User: What chemical problem does this site on a Neisseriaceae phage tail protein pose for a binder?

Model: It mixes greasy and charged side chains across a helix, strands and loops, so a binder must cover nonpolar surface without stranding charges. All structures and binding effects here are computed estimates that would need experimental confirmation.

User: The target is: MSVKPLLLCLLLASPTAFAGNLSCHESPKSTGNPELDAIITRYECRYTGSLQQAYSAFMKQGYNGEAPYPKTVPSTLPRKNLTLNGKEKMDCGNTENAQPETFEWSFKLRRKNLNHINMEYQSLDCASGAHTNTEFNLNGKTVKIIHKVYSS

The starting minibinder, which receives the mutations, is: SEEELLRLARDDPDEFLEEMFRLLEDAKEELRREGKSGEKQRRISQFMLFLLKFYEDIKDNPDFDPDDPDDQRDLIRTIAQLVRDFLEELFED

What do L8I, K53M and E56D do? Leu8 has no steady contact, Lys53 pairs with target Glu120 and touches Tyr150, and Glu56 lies against target Ile40 and Tyr150.

Model: The modelled interface improves greatly, making this the current lead. Ile8 stays uninvolved, Met53 rests on target His131 and Tyr150, and Asp56 hydrogen-bonds to Tyr150. Fitting around those rings may outweigh the lost salt bridge, though no mutation is isolated.

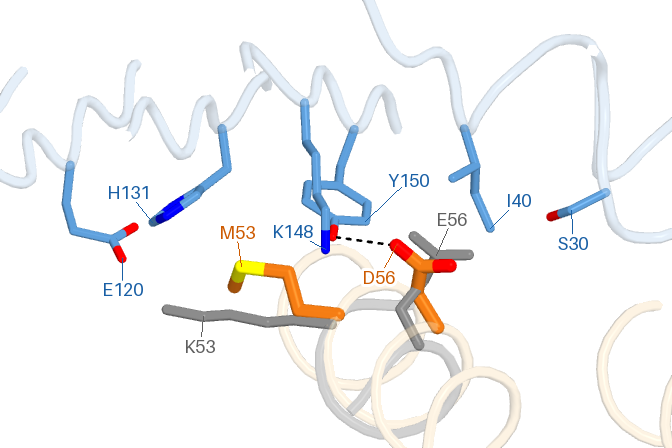
E56D and K53M near target Glu120, His131 and Tyr150, with old side chains gray, new ones orange and target residues blue. Each close-up shows one of several predicted models, with close polar atoms joined by dashes; the description keeps to bonds found in a majority of the models.

User: What about D14N, R33L and L52P? Asp14 touches target Asn33 and Leu36, Arg33 grazes target Glu96, and Leu52 sits against target Ile39, Ile40 and Tyr150.

Model: Predicted binding is far weaker, with no reliable placement. Proline probably disrupts the third helix while removing a nonpolar anchor.

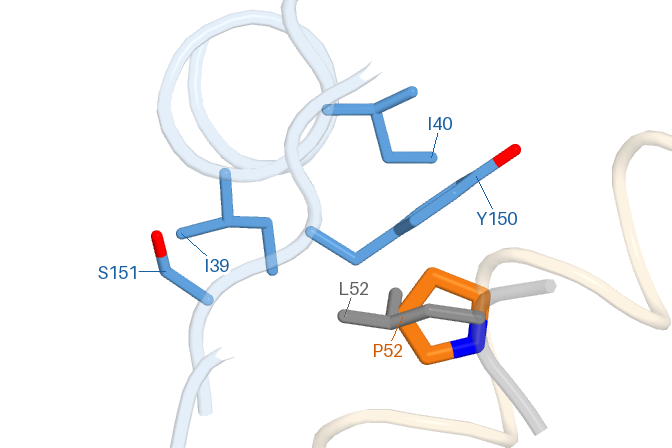
L52P overlaid on the lead's pose, near target Ile39, Ile40 and Tyr150.

User: And K36F, G38F and L52E? Loop residue Lys36 has no steady partner, Gly38 brushes target Glu101, and Leu52 covers the same patch.

Model: The calculation strongly disfavors them and cannot settle on a complex. Burying a carboxylate beside isoleucines is a likely cost.

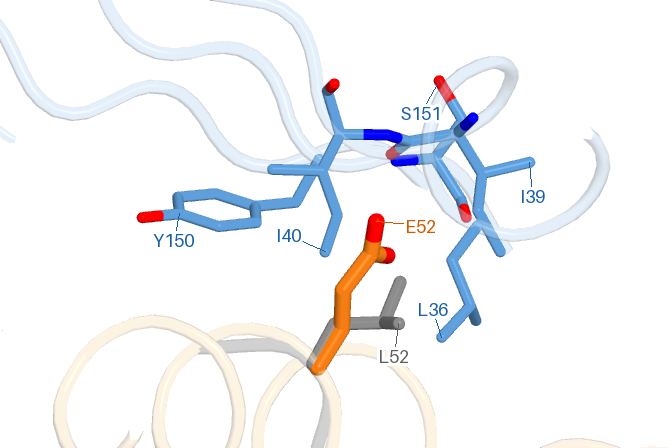
L52E overlaid on the lead's pose, near target Ile39, Ile40 and Tyr150.

User: How do D14Q, Q41W and D60Q fare? Asp14 meets target Asn33 and Leu36, Gln41 skims target Cys126, and Asp60 pairs with target Lys148.

Model: The modelled interface deteriorates. Gln14 and Trp41 hydrogen-bond to the target backbone at Thr31 and Cys126, respectively, but Gln60 forfeits the salt bridge. That loss may matter, although binder Asp56 now pairs with Lys148.

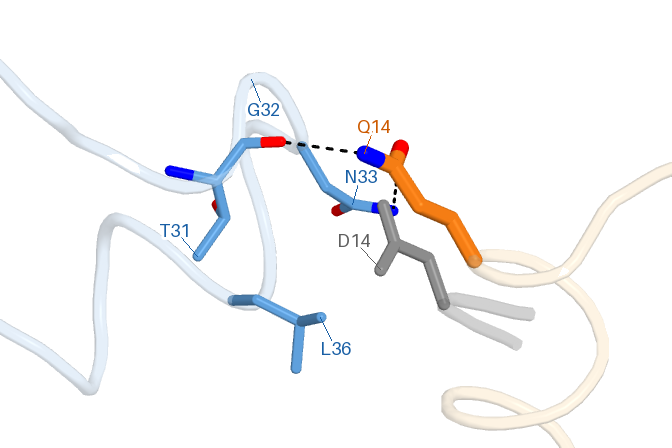
D14Q near target Thr31, Asn33 and Leu36.

User: What of L49Q, F64W and D65E? Leu49 nestles among target Gln122, Gly129 to His131 and Tyr150 to Ser152; the others are loop residues without steady contacts.

Model: They are predicted to impair binding severely, leaving the pose uncertain. A polar amide probably suits that enclosed spot poorly.

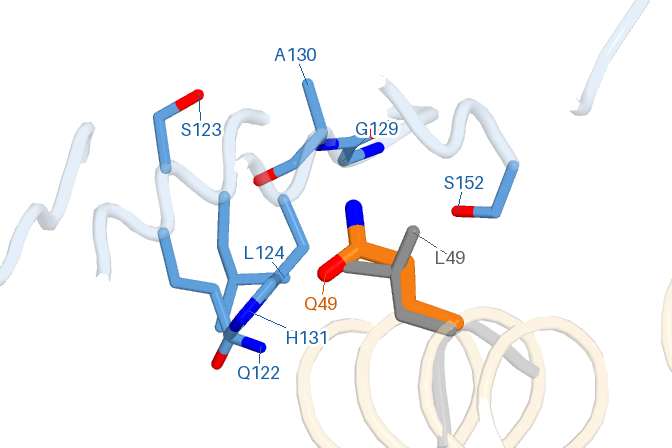
L49Q overlaid on the lead's pose, near target Gln122, His131 and Ser152.

User: And L17N, D56E and P62K? Leu17 touches target Leu36, Asp56 bonds to target Tyr150, and Pro62 lacks a steady partner.

Model: Predicted binding is much weaker, and no dependable complex emerges. The starting design accommodates Glu56, so losing the leucine contact is the likelier cause.

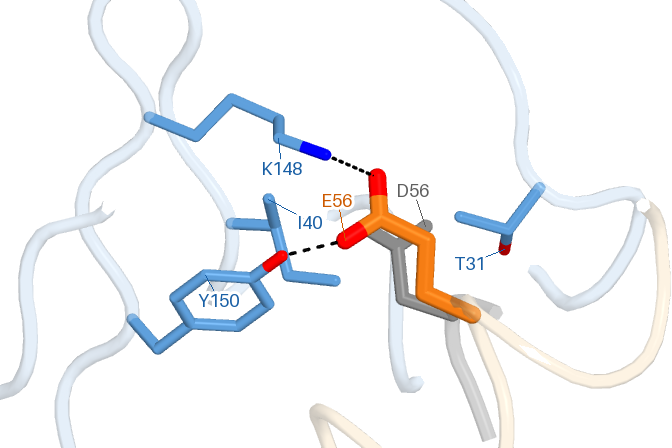
D56E near target Ile40, Lys148 and Tyr150.

User: What about E34R, M53I and D63E? Only Met53 has steady contacts, with target His131 and Tyr150.

Model: Predicted binding is essentially unchanged, so the lead stays. Ile53 reaches both rings, suggesting that either nonpolar side chain serves.

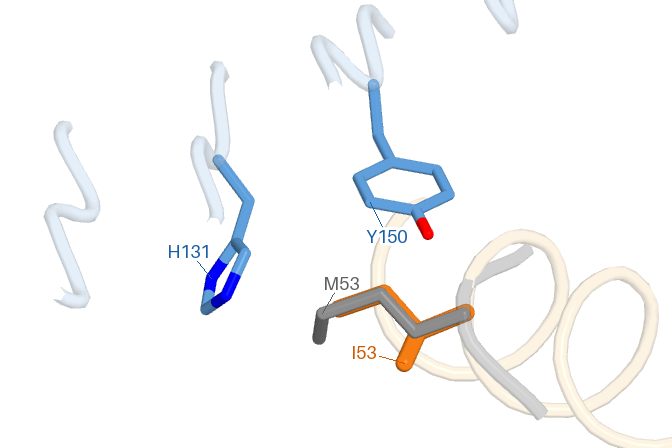
M53I beside target His131 and Tyr150.

User: And L17N with K36R and Q46I? Leu17 meets target Leu36, Lys36 has no steady contact, and Gln46 bonds to target Gln122 and touches Leu124.

Model: The modelled interface deteriorates sharply. Ile46 keeps only Leu124, Asn17 merely grazes target Asn33, and binder Asp14 and Glu18 lose contacts nearby. Leu17 plausibly steadies the second helix against the target's helix.

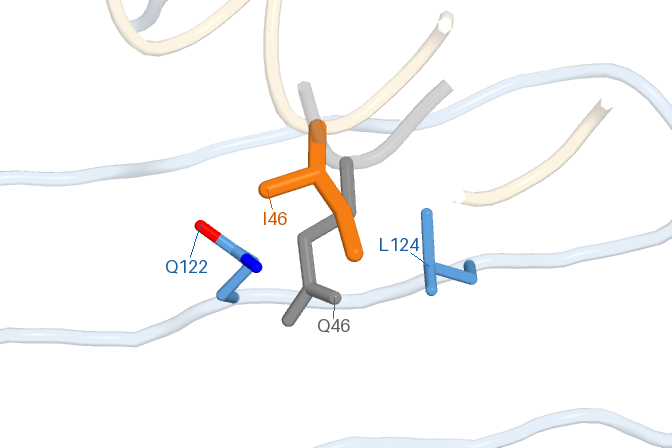
Q46I near target Gln122 and Leu124.

User: What do E18A, R42N and S45V do? Glu18 bonds to target Asn33 near Glu35. Arg42 engages target Glu101, Thr102, Glu104 and Leu124, while Ser45 contacts target Ser128 and Ser152.

Model: The calculation favors this variant, which becomes the current lead. Ala18 touches target Glu35 and Leu36, Asn42 meets Pro100 and Leu124, and Val45 covers Leu124, Ala127 and Ser128. Less charge repulsion and more nonpolar contact may together outweigh the lost salt bridges.

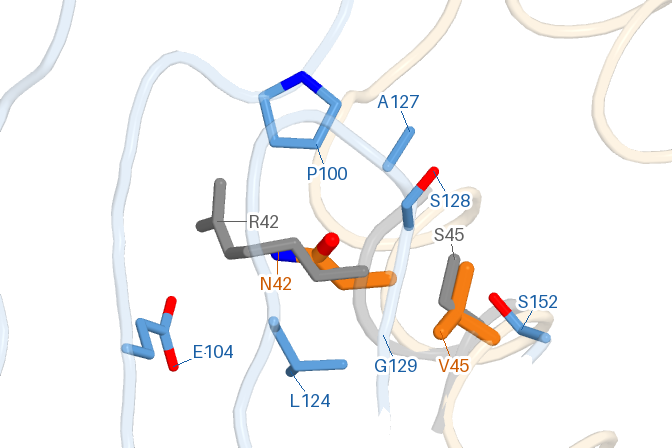
S45V and R42N near target Pro100, Leu124, Ala127 and Ser128.

User: How about F21L, K36L and M53I? Phe21 touches target Ile39 and Ser152, Lys36 brushes target Ala98, and Met53 lies on target His131 and Tyr150.

Model: Predicted binding is far weaker, without a trustworthy pose. M53I was tolerated earlier, which points toward the other mutations, but the contacts do not settle it.

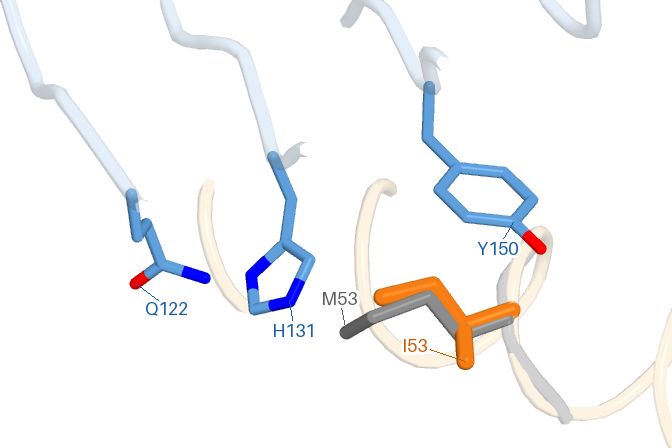
M53I overlaid on the lead's pose, near target His131 and Tyr150.

User: And A18V, L49G and L52I? Ala18 touches target Glu35 and Leu36, Leu49 fills the space by target Gln122 and Tyr150, and Leu52 covers target Ile39 and Ile40.

Model: These are strongly disfavored, and the binder's position is unresolved. Glycine probably leaves a cavity and loosens the helix.

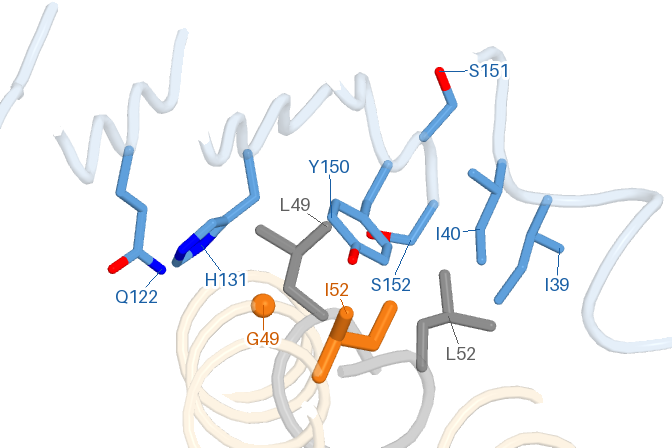
L49G and L52I near target Ile39, Ile40, Gln122 and Tyr150.

User: What about R7E, Q41V and V45I? Arg7 has no steady contact, Gln41 bonds to target Ala98's backbone and touches Pro100, and Val45 covers target Leu124, Ala127 and Ser128.

Model: The modelled interface holds level, and the lead stands. Val41 only skims Ala127, while Ile45 keeps the same partners, so its extra carbon apparently adds little.

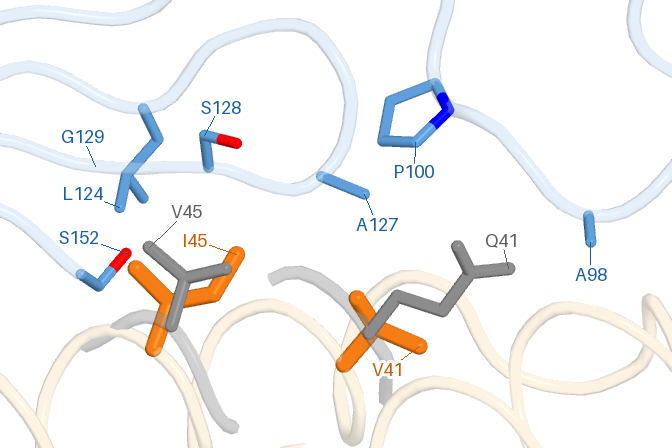
V45I and Q41V near target Pro100, Leu124 and Ala127.

User: And R33N, L52I and D56L? Arg33 has no steady partner, Leu52 meets target Ile39, Ile40 and Tyr150, and Asp56 bonds to target Tyr150 and Arg42.

Model: They are predicted to impair binding greatly, with no convincing arrangement. Leu56 cannot make those polar bonds, and isoleucine's earlier branching may fit position 52 badly.

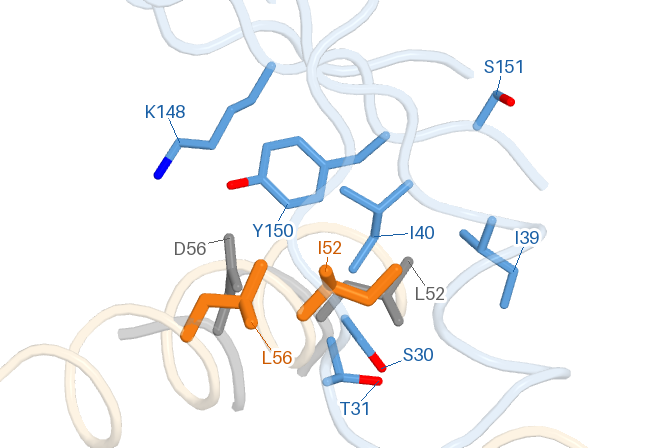
D56L and L52I near target Ile39, Ile40 and Tyr150.

User: What of D14A, Q41I and Q46A? Asp14 touches target Leu36, Gln41 target Ala98 and Pro100, and Gln46 target Leu124.

Model: Predicted binding stays about the same, as does the lead. Ala14 meets target Thr31, Ile41 touches Pro100 and Ala127, and Ala46 makes only glancing contact. The replaced side chains appear dispensable.

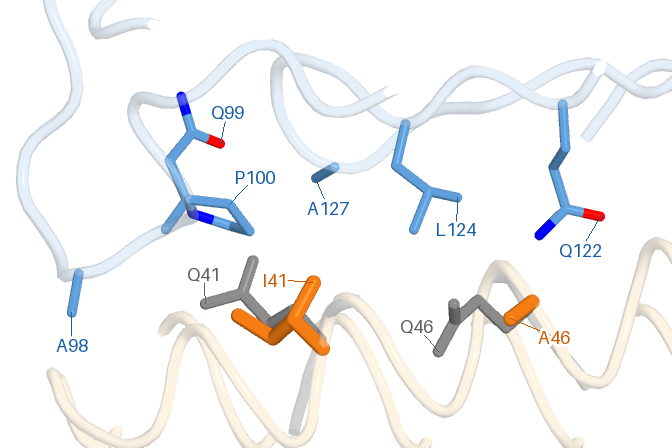
Q41I and Q46A near target Pro100, Leu124 and Ala127.

User: How do F21I, Q41V and D60E fare? Phe21 touches target Ile39 and Ser152, Gln41 target Ala98 and Pro100, and Asp60 pairs with target Arg42 and Lys148.

Model: Predicted binding is stronger, and this becomes the current lead. Ile21 just grazes Ile39, Val41 rests on Pro100 and Ala127, and Glu60 keeps only Lys148. Nonpolar contact with the loops may help, but Q41V appeared earlier without a gain, so the cause is unclear.

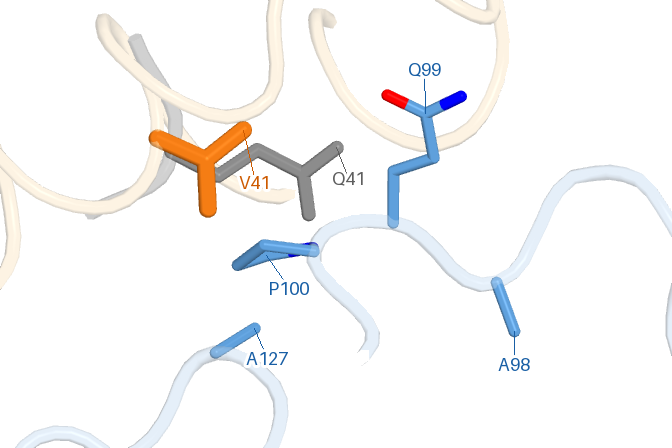
Q41V near target Ala98, Pro100 and Ala127.

User: And D12N, D14P and G38Q? Asp12 lacks steady contacts, Asp14 touches target Thr31 and Leu36, and Gly38 brushes target Gln99 and Pro100.

Model: The calculation shows no clear preference, so the lead remains. Pro14 keeps Thr31, and Gln38 grazes target Glu101. Proline is probably tolerated because it sits near the start of its helix.

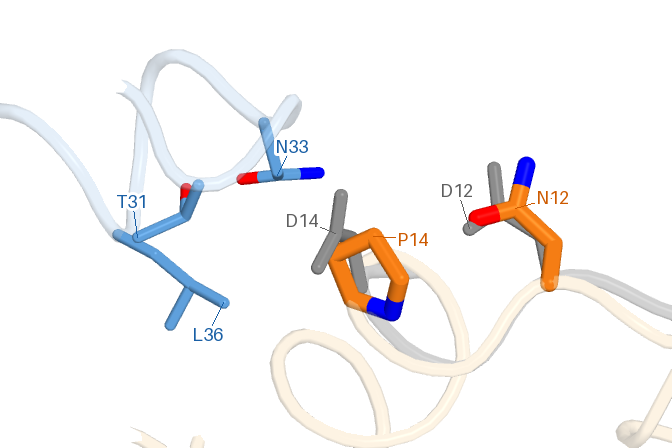
D14P and D12N near target Thr31, Asn33 and Leu36.

User: What if D14P and G38Q, replacing those same contacts, come with R43Q? Arg43 has no steady partner.

Model: Predicted binding again matches the lead, which is kept. Pro14 touches target Thr31, Gln38 makes only light contacts, and Gln43 has no steady ones. These positions seem peripheral.

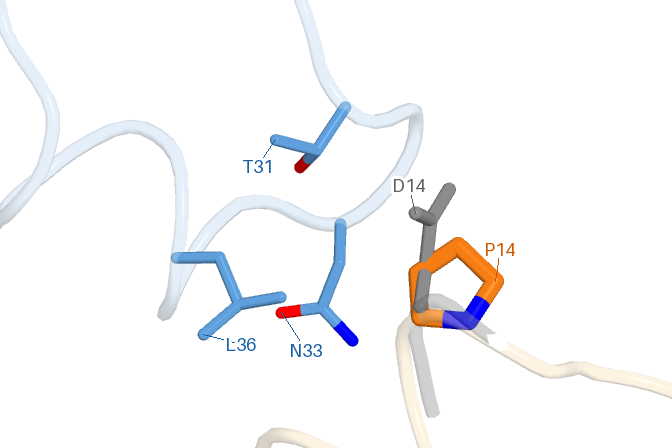
D14P near target Thr31, Asn33 and Leu36.

User: And E15S, K28W and V41M? Glu15 bonds to target Asn33, Lys28 to target Ala127's backbone, and Val41 touches target Pro100 and Ala127.

Model: The modelled interface deteriorates badly, with no credible docking. Lost hydrogen bonds or crowding near Ala127 could be responsible.

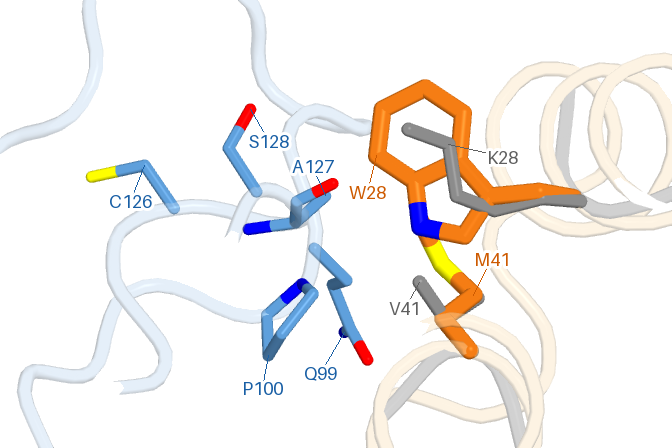
V41M and K28W overlaid on the lead's pose, near target Pro100, Cys126 and Ala127.

User: Which design is best overall, and what does this target want?

Model: The current lead has a confidently modelled interface and far stronger predicted binding than the start. It carries L8I, E18A, F21I, Q41V, R42N, S45V, K53M, E56D and D60E: SEEELLRIARDDPDEFLAEMIRLLEDAKEELRREGKSGEKVNRIVQFMLFLLMFYDDIKENPDFDPDDPDDQRDLIRTIAQLVRDFLEELFED

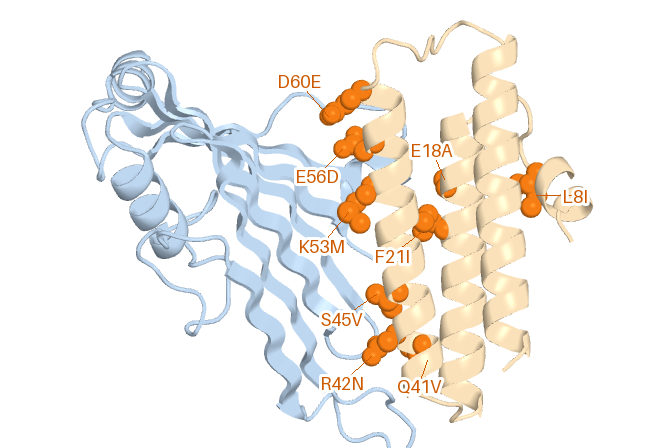
The final complex, with the target pale blue, the binder pale orange and side chains differing from the start as orange spheres.

The predictions favor leucines at binder positions 17, against target Leu36; 49, between Gln122 and Tyr150; and 52, against Ile39 and Ile40. They favor methionine or isoleucine at 53 for target His131 and Tyr150, valine or isoleucine at 45 for Leu124 and Ala127, and compact nonpolar residues at 18 and 41.

Around that core, they favor binder Asp56 bonding to target Tyr150, an acid at 60 for Lys148, and keeping Glu15 and Lys28 for their hydrogen bonds. Since mutations came in groups, individual roles remain inferences, but the clearest thing to avoid is replacing those leucines, whether with polar residues, glycine, proline or, at 52, even isoleucine.